The starting design was an 84-residue minibinder that laid two helices against a mostly helical surface of the plant RNA methyltransferase At5g10620.

Target sequence: MQRPMPMKLVTVGKDRGAALENVALEYIKKIQRYCPFEEVQLRPNPKNSSDVPTQVSSEGERVMRSISTKDWVIILDERGKELTSEKFADLVADAGETGASAIVFCIGGPFGHGPQVRERANVSVKLSTMVLNHQIAFLVLLEQIYRAWTILRGEKYHH

Starting design: MSERILKLLQTLLRVFEDRVEDYDEKRKNGEDDKLVAAFLDILQAFIQQYVNQIIDSGNASPAEKDVVRRFNAAKDLFSKAKAL

Predicted starting complex, target first:
Amino acid sequence: MQRPMPMKLVTVGKDRGAALENVALEYIKKIQRYCPFEEVQLRPNPKNSSDVPTQVSSEGERVMRSISTKDWVIILDERGKELTSEKFADLVADAGETGASAIVFCIGGPFGHGPQVRERANVSVKLSTMVLNHQIAFLVLLEQIYRAWTILRGEKYHH
Amino acid sequence: MSERILKLLQTLLRVFEDRVEDYDEKRKNGEDDKLVAAFLDILQAFIQQYVNQIIDSGNASPAEKDVVRRFNAAKDLFSKAKAL
Repeated sequence: MQRPMPMKLVTVGKDRGAALENVALEYIKKIQRYCPFEEVQLRPNPKNSSDVPTQVSSEGERVMRSISTKDWVIILDERGKELTSEKFADLVADAGETGASAIVFCIGGPFGHGPQVRERANVSVKLSTMVLNHQIAFLVLLEQIYRAWTILRGEKYHH
Repeated sequence: MSERILKLLQTLLRVFEDRVEDYDEKRKNGEDDKLVAAFLDILQAFIQQYVNQIIDSGNASPAEKDVVRRFNAAKDLFSKAKAL
């Protein structure tokens, strides 16, 4: 539309290694040609809880601090809808029509999203990679967002 | 390997297969999307770790054997496409 809505990708996790980070940065550069885009990487709580619900809730509180009330929030969740690249592009376009300040994508930690994050989400989507490894889910999501922009702009998916 | 992990691996394998076929088609048309190739290299290495676990178990189920066969075929196609 007149100006592309900013996007933010909130992730919970540790460092991903140089090879993955280099490829991710290239996809981020490609996305940034279409809209303002930033990643916010949240580190796991160093106090470590052996109790999964407490860890998940603590992570969710930190994610919520990265989200404003005016954001359109899309979470990656196993219970969400699996979308084709075309449907994912539609989801991005629809978010731009909401009047929201930004689109915020959230990838949770290894145990998923806290209940407060799931309750906040406007849309839940499933990417096949998210449960196996959140580093791979991060990379695949970036590739999918770039794909979505090429579809929305009628461009060929290459270079 | 648990049934949940296997199902997720099968899903990731489908993504790898689809993207390799797209890359191969572009290579046959004279295009070389090096970023996609780098993306696929990472995905291949990640899937290979699970395939190695299946092989090392020594008692792969039919579904696990199918994953190994399909991955090896897609990996071979990707290798040939990169060589064009």

On the binder's first helix, I5, L8, T11 and L12 covered target residues S128, T129, V131 and L132, while R19 and D22 formed salt bridges with target E143 and R147, respectively. The second helix presented a hydrophobic face of L35, V36, F39, I42, F46 and Y50. All structures and changes in binding described here were predicted, not measured. Each mutant was made from, and compared with, the best design so far, called the parent sequence.

T11S+E25R shortened a threonine resting against target S128 and reversed the charge of a glutamate with no steady partner. Predicted binding was improved, and this mutant became the parent sequence. S11 still met target S128, and R25 only grazed target H159, so the contacts did not reveal which replacement helped.

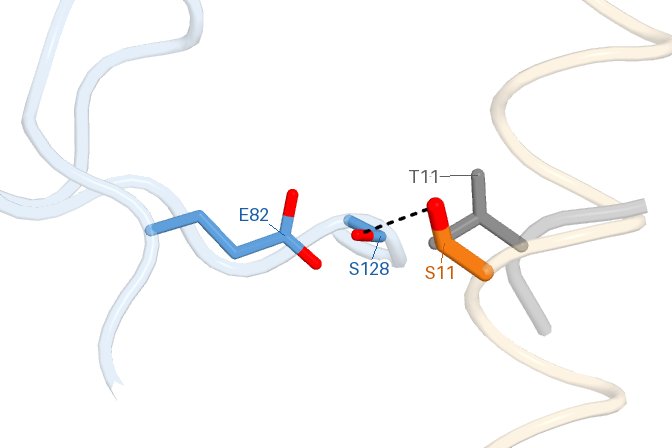
T11S beside target E82 and S128, with the old side chain in gray, the new one in orange and target residues in blue. Here and below, any dashes link polar atoms that lie close in one sampled model; some don't hold up in repeat predictions, and the text doesn't count them.

R19E+L43P changed the arginine that bridged to target E143 and lay against R147, along with a leucine that brushed target I136 and V140. The pair was predicted to destabilize the complex severely, and no reliable pose emerged. Glutamate could repel target E143 and proline could disrupt the second helix; either might have been enough.

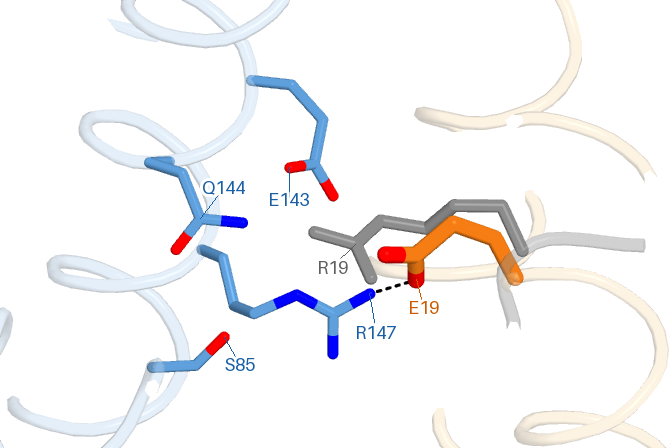
R19E with target S85, E143, Q144 and R147.

R14K exchanged one positive side chain for another at a salt bridge with target E82. Predicted affinity was about the same, and the parent sequence was kept. The lysine found no steady partner, while binder K26 gained contact with target Y157. The original bridge seemed to contribute little.

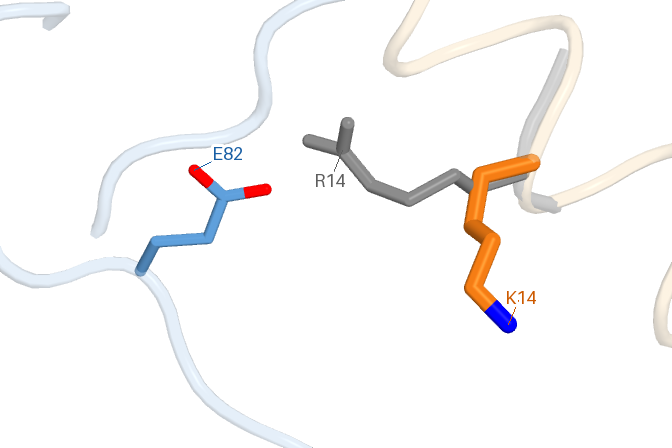
R14K near target E82.

In L12V+V36E, the replaced leucine had touched target T129, and the replaced valine had leaned on target Y157. Predicted binding was greatly reduced, and the binder could not be placed with confidence. A charge against the target's aromatic ring may have been costly, as may a shorter, less helix-friendly residue at position 12.

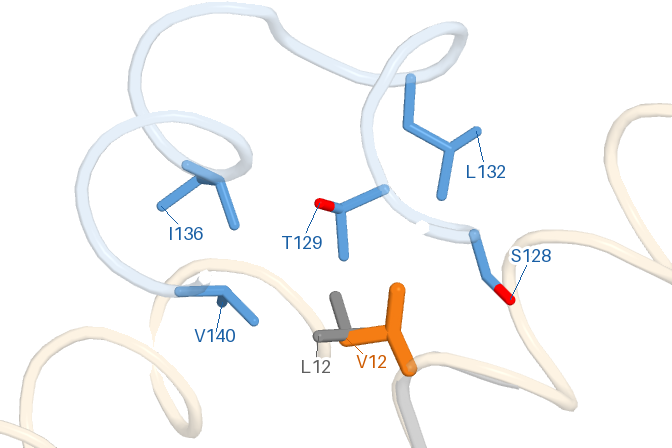
L12V laid onto the parent's pose, with target S128, T129, L132, I136 and V140.

L9V trimmed a leucine that only skimmed target L132. It was predicted to be tolerated, without an advantage, and was not kept. Valine made the same light contact, and binder K26 again settled against target Y157. Position 9 was probably too peripheral for the trim to matter.

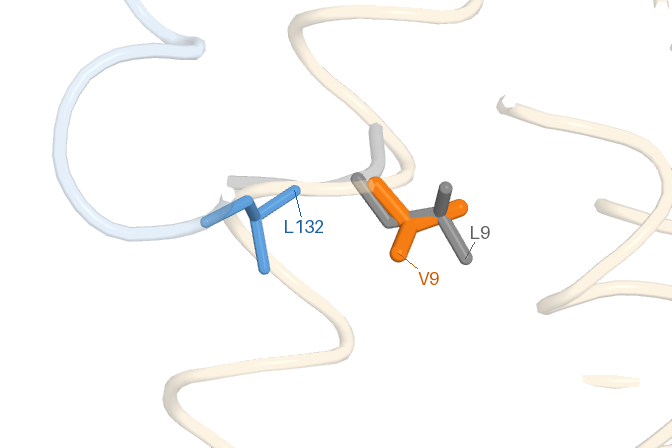
L9V next to target L132.

L35W put tryptophan in place of a leucine nestled among target V23, E26, Y27 and K30. Predicted affinity was far lower. With no dependable pose, the likeliest explanation was that the large ring did not fit against this target helix.

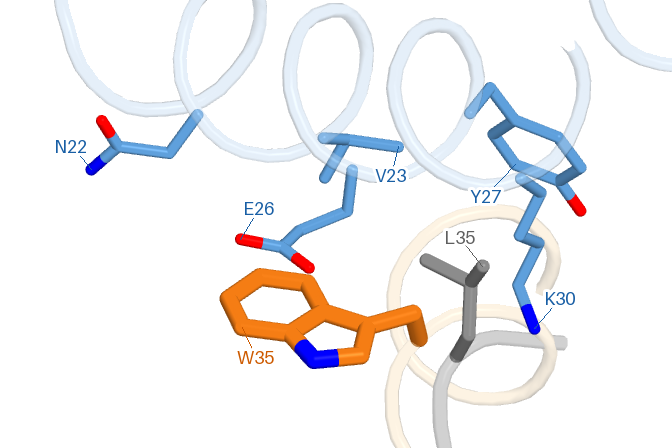
L35W among target N22, V23, E26, Y27 and K30.

E31L removed the charge from a binder loop residue that lightly touched target K156. The replacement was predicted to be damaging. Leucine made no lasting contact, and a weak attraction to the lysine may have been lost, although so marginal a contact offered little explanation.

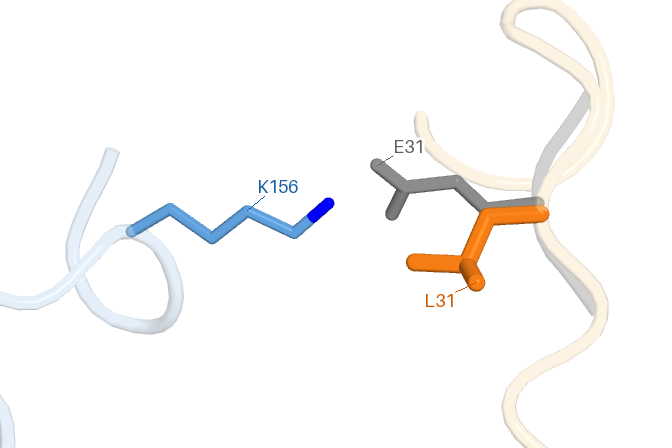
E31L near target K156.

F46W enlarged a ring that sat against target L132, N133 and I136. Predicted binding was reduced. Tryptophan kept the latter two contacts but lost target L132, while binder L43 came to rest on target I136. The bigger ring seemed to match this patch less well.

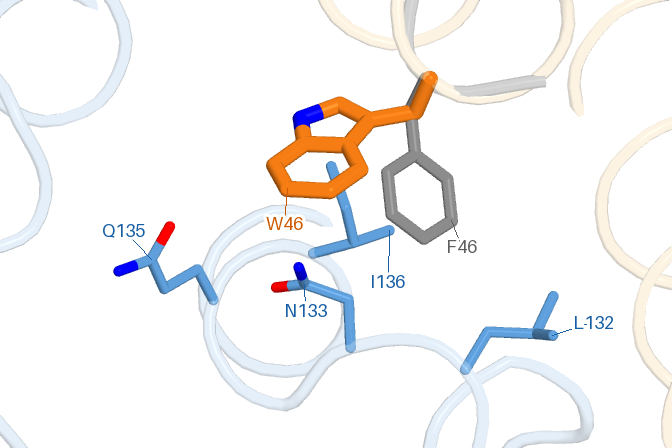
F46W with target L132, N133, Q135 and I136.

L8A cut a leucine contacting target S128, V131 and L132 back to a methyl side chain. This was predicted to stabilize the complex greatly, and it joined T11S+E25R in the parent sequence. Alanine retained the same partners, while binder R4 now reached target V131 and binder L12 reached target L132. The leucine had probably acted as a wedge, and removing its bulk let the first helix sit closer.

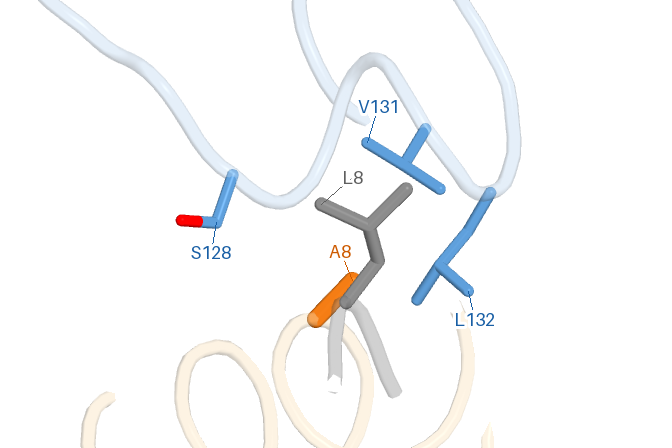
L8A facing target S128, V131 and L132.

D22E+F39W lengthened the aspartate that paired with target R147 and touched H158, and enlarged the phenylalanine lodged among target Y27, L139, V140 and E143. The mutant had much lower predicted affinity. E22 held no steady contact, W39 lost target Y27 and E143, and binder A8 lost target S128. Both replacements preserved chemical character, which suggested a problem of shape, though their effects could not be separated.

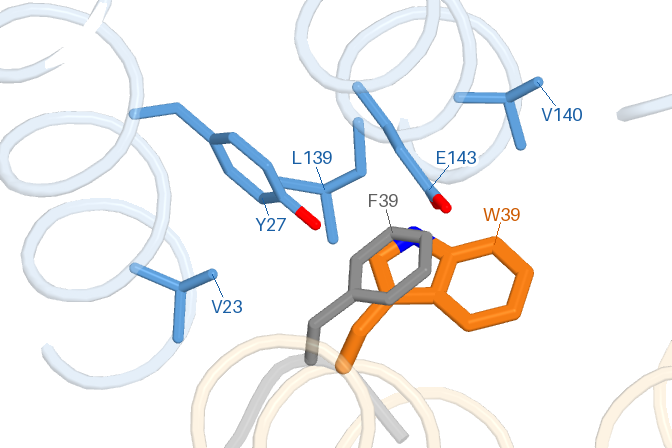
F39W among target V23, Y27, L139, V140 and E143.

F39I changed that same phenylalanine alone, replacing the ring between target Y27 and L139, V140 and E143 with a branched aliphatic group. It was predicted to be highly damaging, and no trustworthy pose was found. Isoleucine is hydrophobic too, but presumably lacked the reach and flat face needed to span the two target helices.

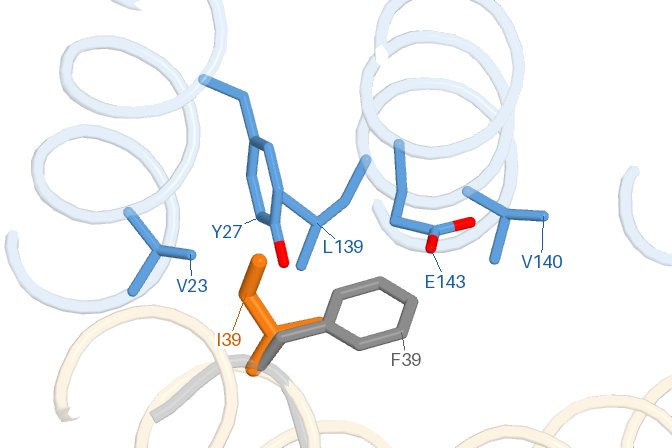
F39I laid onto the parent's pose, with target V23, Y27, L139, V140 and E143.

L35E+F46I altered the leucine beside target V23, E26, Y27 and K30, and the phenylalanine beside target L132, N133 and I136. Predicted binding was sharply reduced. E35 gained a salt bridge with target K30 but left V23 and Y27, I46 had no steady partner, and binder V36 lost target Y157. The new charge pair apparently could not make up for the missing hydrophobic contact.

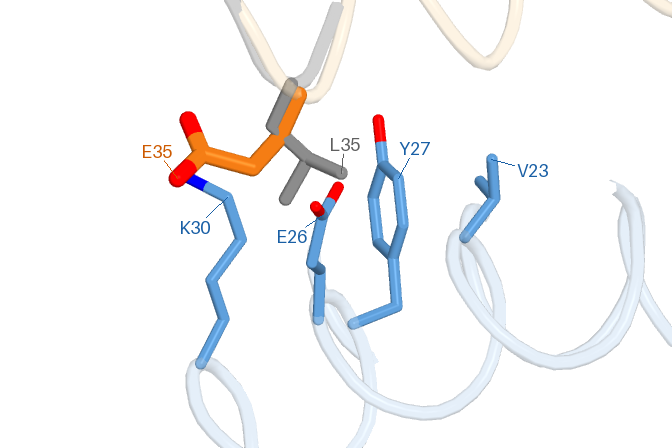
L35E with target V23, E26, Y27 and K30.

E31F+F39Y replaced the loop glutamate, by now without a steady contact, and added a hydroxyl to the ring touching target Y27, L139, V140 and E143. Predicted binding was essentially unchanged, so the parent sequence stayed. F31 remained unengaged, and Y39 kept all of the phenylalanine's partners, probably because it preserved the ring's shape.

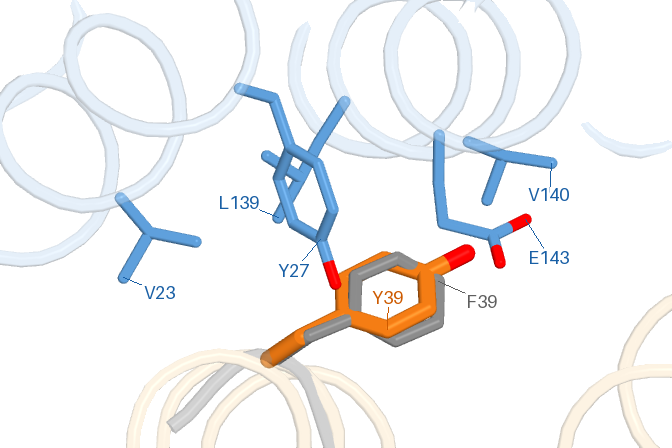
F39Y among target V23, Y27, L139, V140 and E143.

R25E restored the original glutamate in place of an arginine at the fringe of target H158 and H159. The reversal was predicted to be roughly neutral, and R25 was retained. E25 had no steady contact, and binder V36 slipped off target Y157. This hinted that T11S had supplied the gain from T11S+E25R, although L8A had since changed the background.

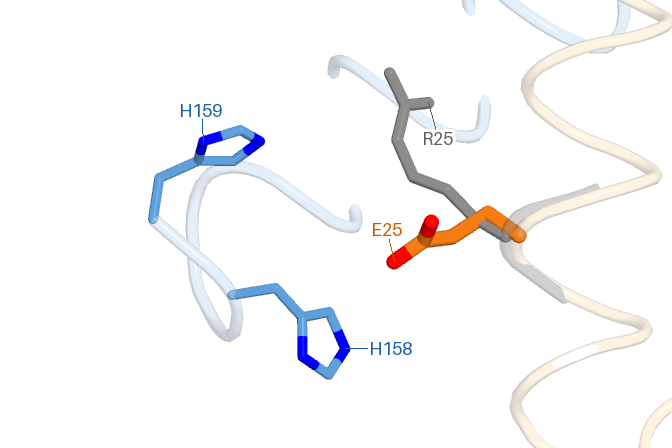
R25E near target H158 and H159.

R19Q+I42M neutralized the arginine paired with target E143 and replaced an isoleucine lying on target L20, V23 and L139. Together they were predicted to destabilize the complex strongly. Q19 formed a hydrogen bond to target E143, M42 kept the isoleucine's partners and added target A19, and binder V36 lost target Y157. Losing the salt bridge was a plausible cause, but the more flexible methionine could also have contributed.

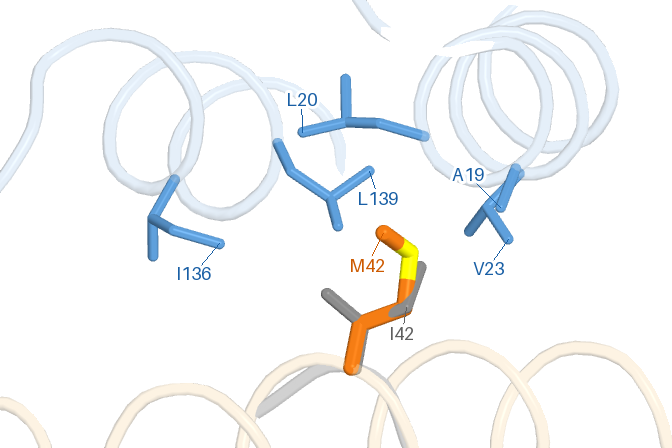
I42M with target A19, L20, V23, I136 and L139.

The best design overall was L8A+T11S+E25R, with a confidently modelled interface and far higher predicted affinity than the start. In it, binder R4 formed a salt bridge with target E78, and binder S11 made a hydrogen bond to target E82.

Final design: MSERILKALQSLLRVFEDRVEDYDRKRKNGEDDKLVAAFLDILQAFIQQYVNQIIDSGNASPAEKDVVRRFNAAKDLFSKAKAL

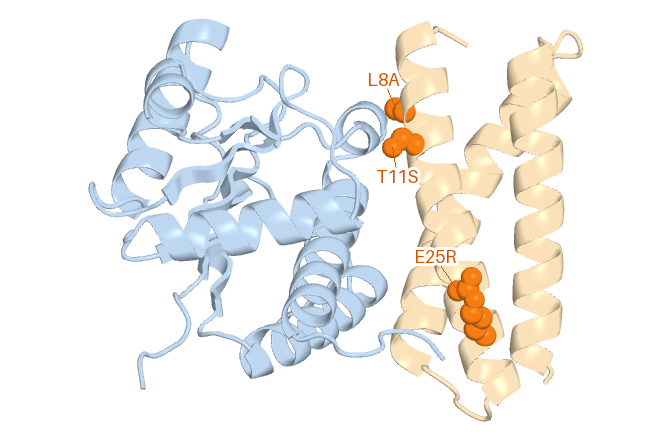
The whole final complex, with the target in pale blue, the binder in pale orange and side chains that differ from the start as orange spheres.

Against this target, the predictions favored a closely fitted hydrophobic face on the binder's second helix: leucine at 35, phenylalanine or tyrosine at 39 and phenylalanine at 46, supported by V36, I42 and Y50. On the first helix they favored a small side chain at 8, where alanine faced target V131 and L132, and more tentatively serine at 11. They also favored keeping L12 and the salt bridges from R19 and D22 to target E143 and R147, although these binder positions, like 36 and 42, were changed only in pairs. Positions 9, 14 and 25 tolerated the replacements tried.

The predictions argued against tryptophan at 35 or 46, isoleucine at 39 and leucine at 31. On the weaker evidence of double mutants, they also argued against tryptophan at 39, isoleucine at 46, charges on the hydrophobic face and proline within the second helix.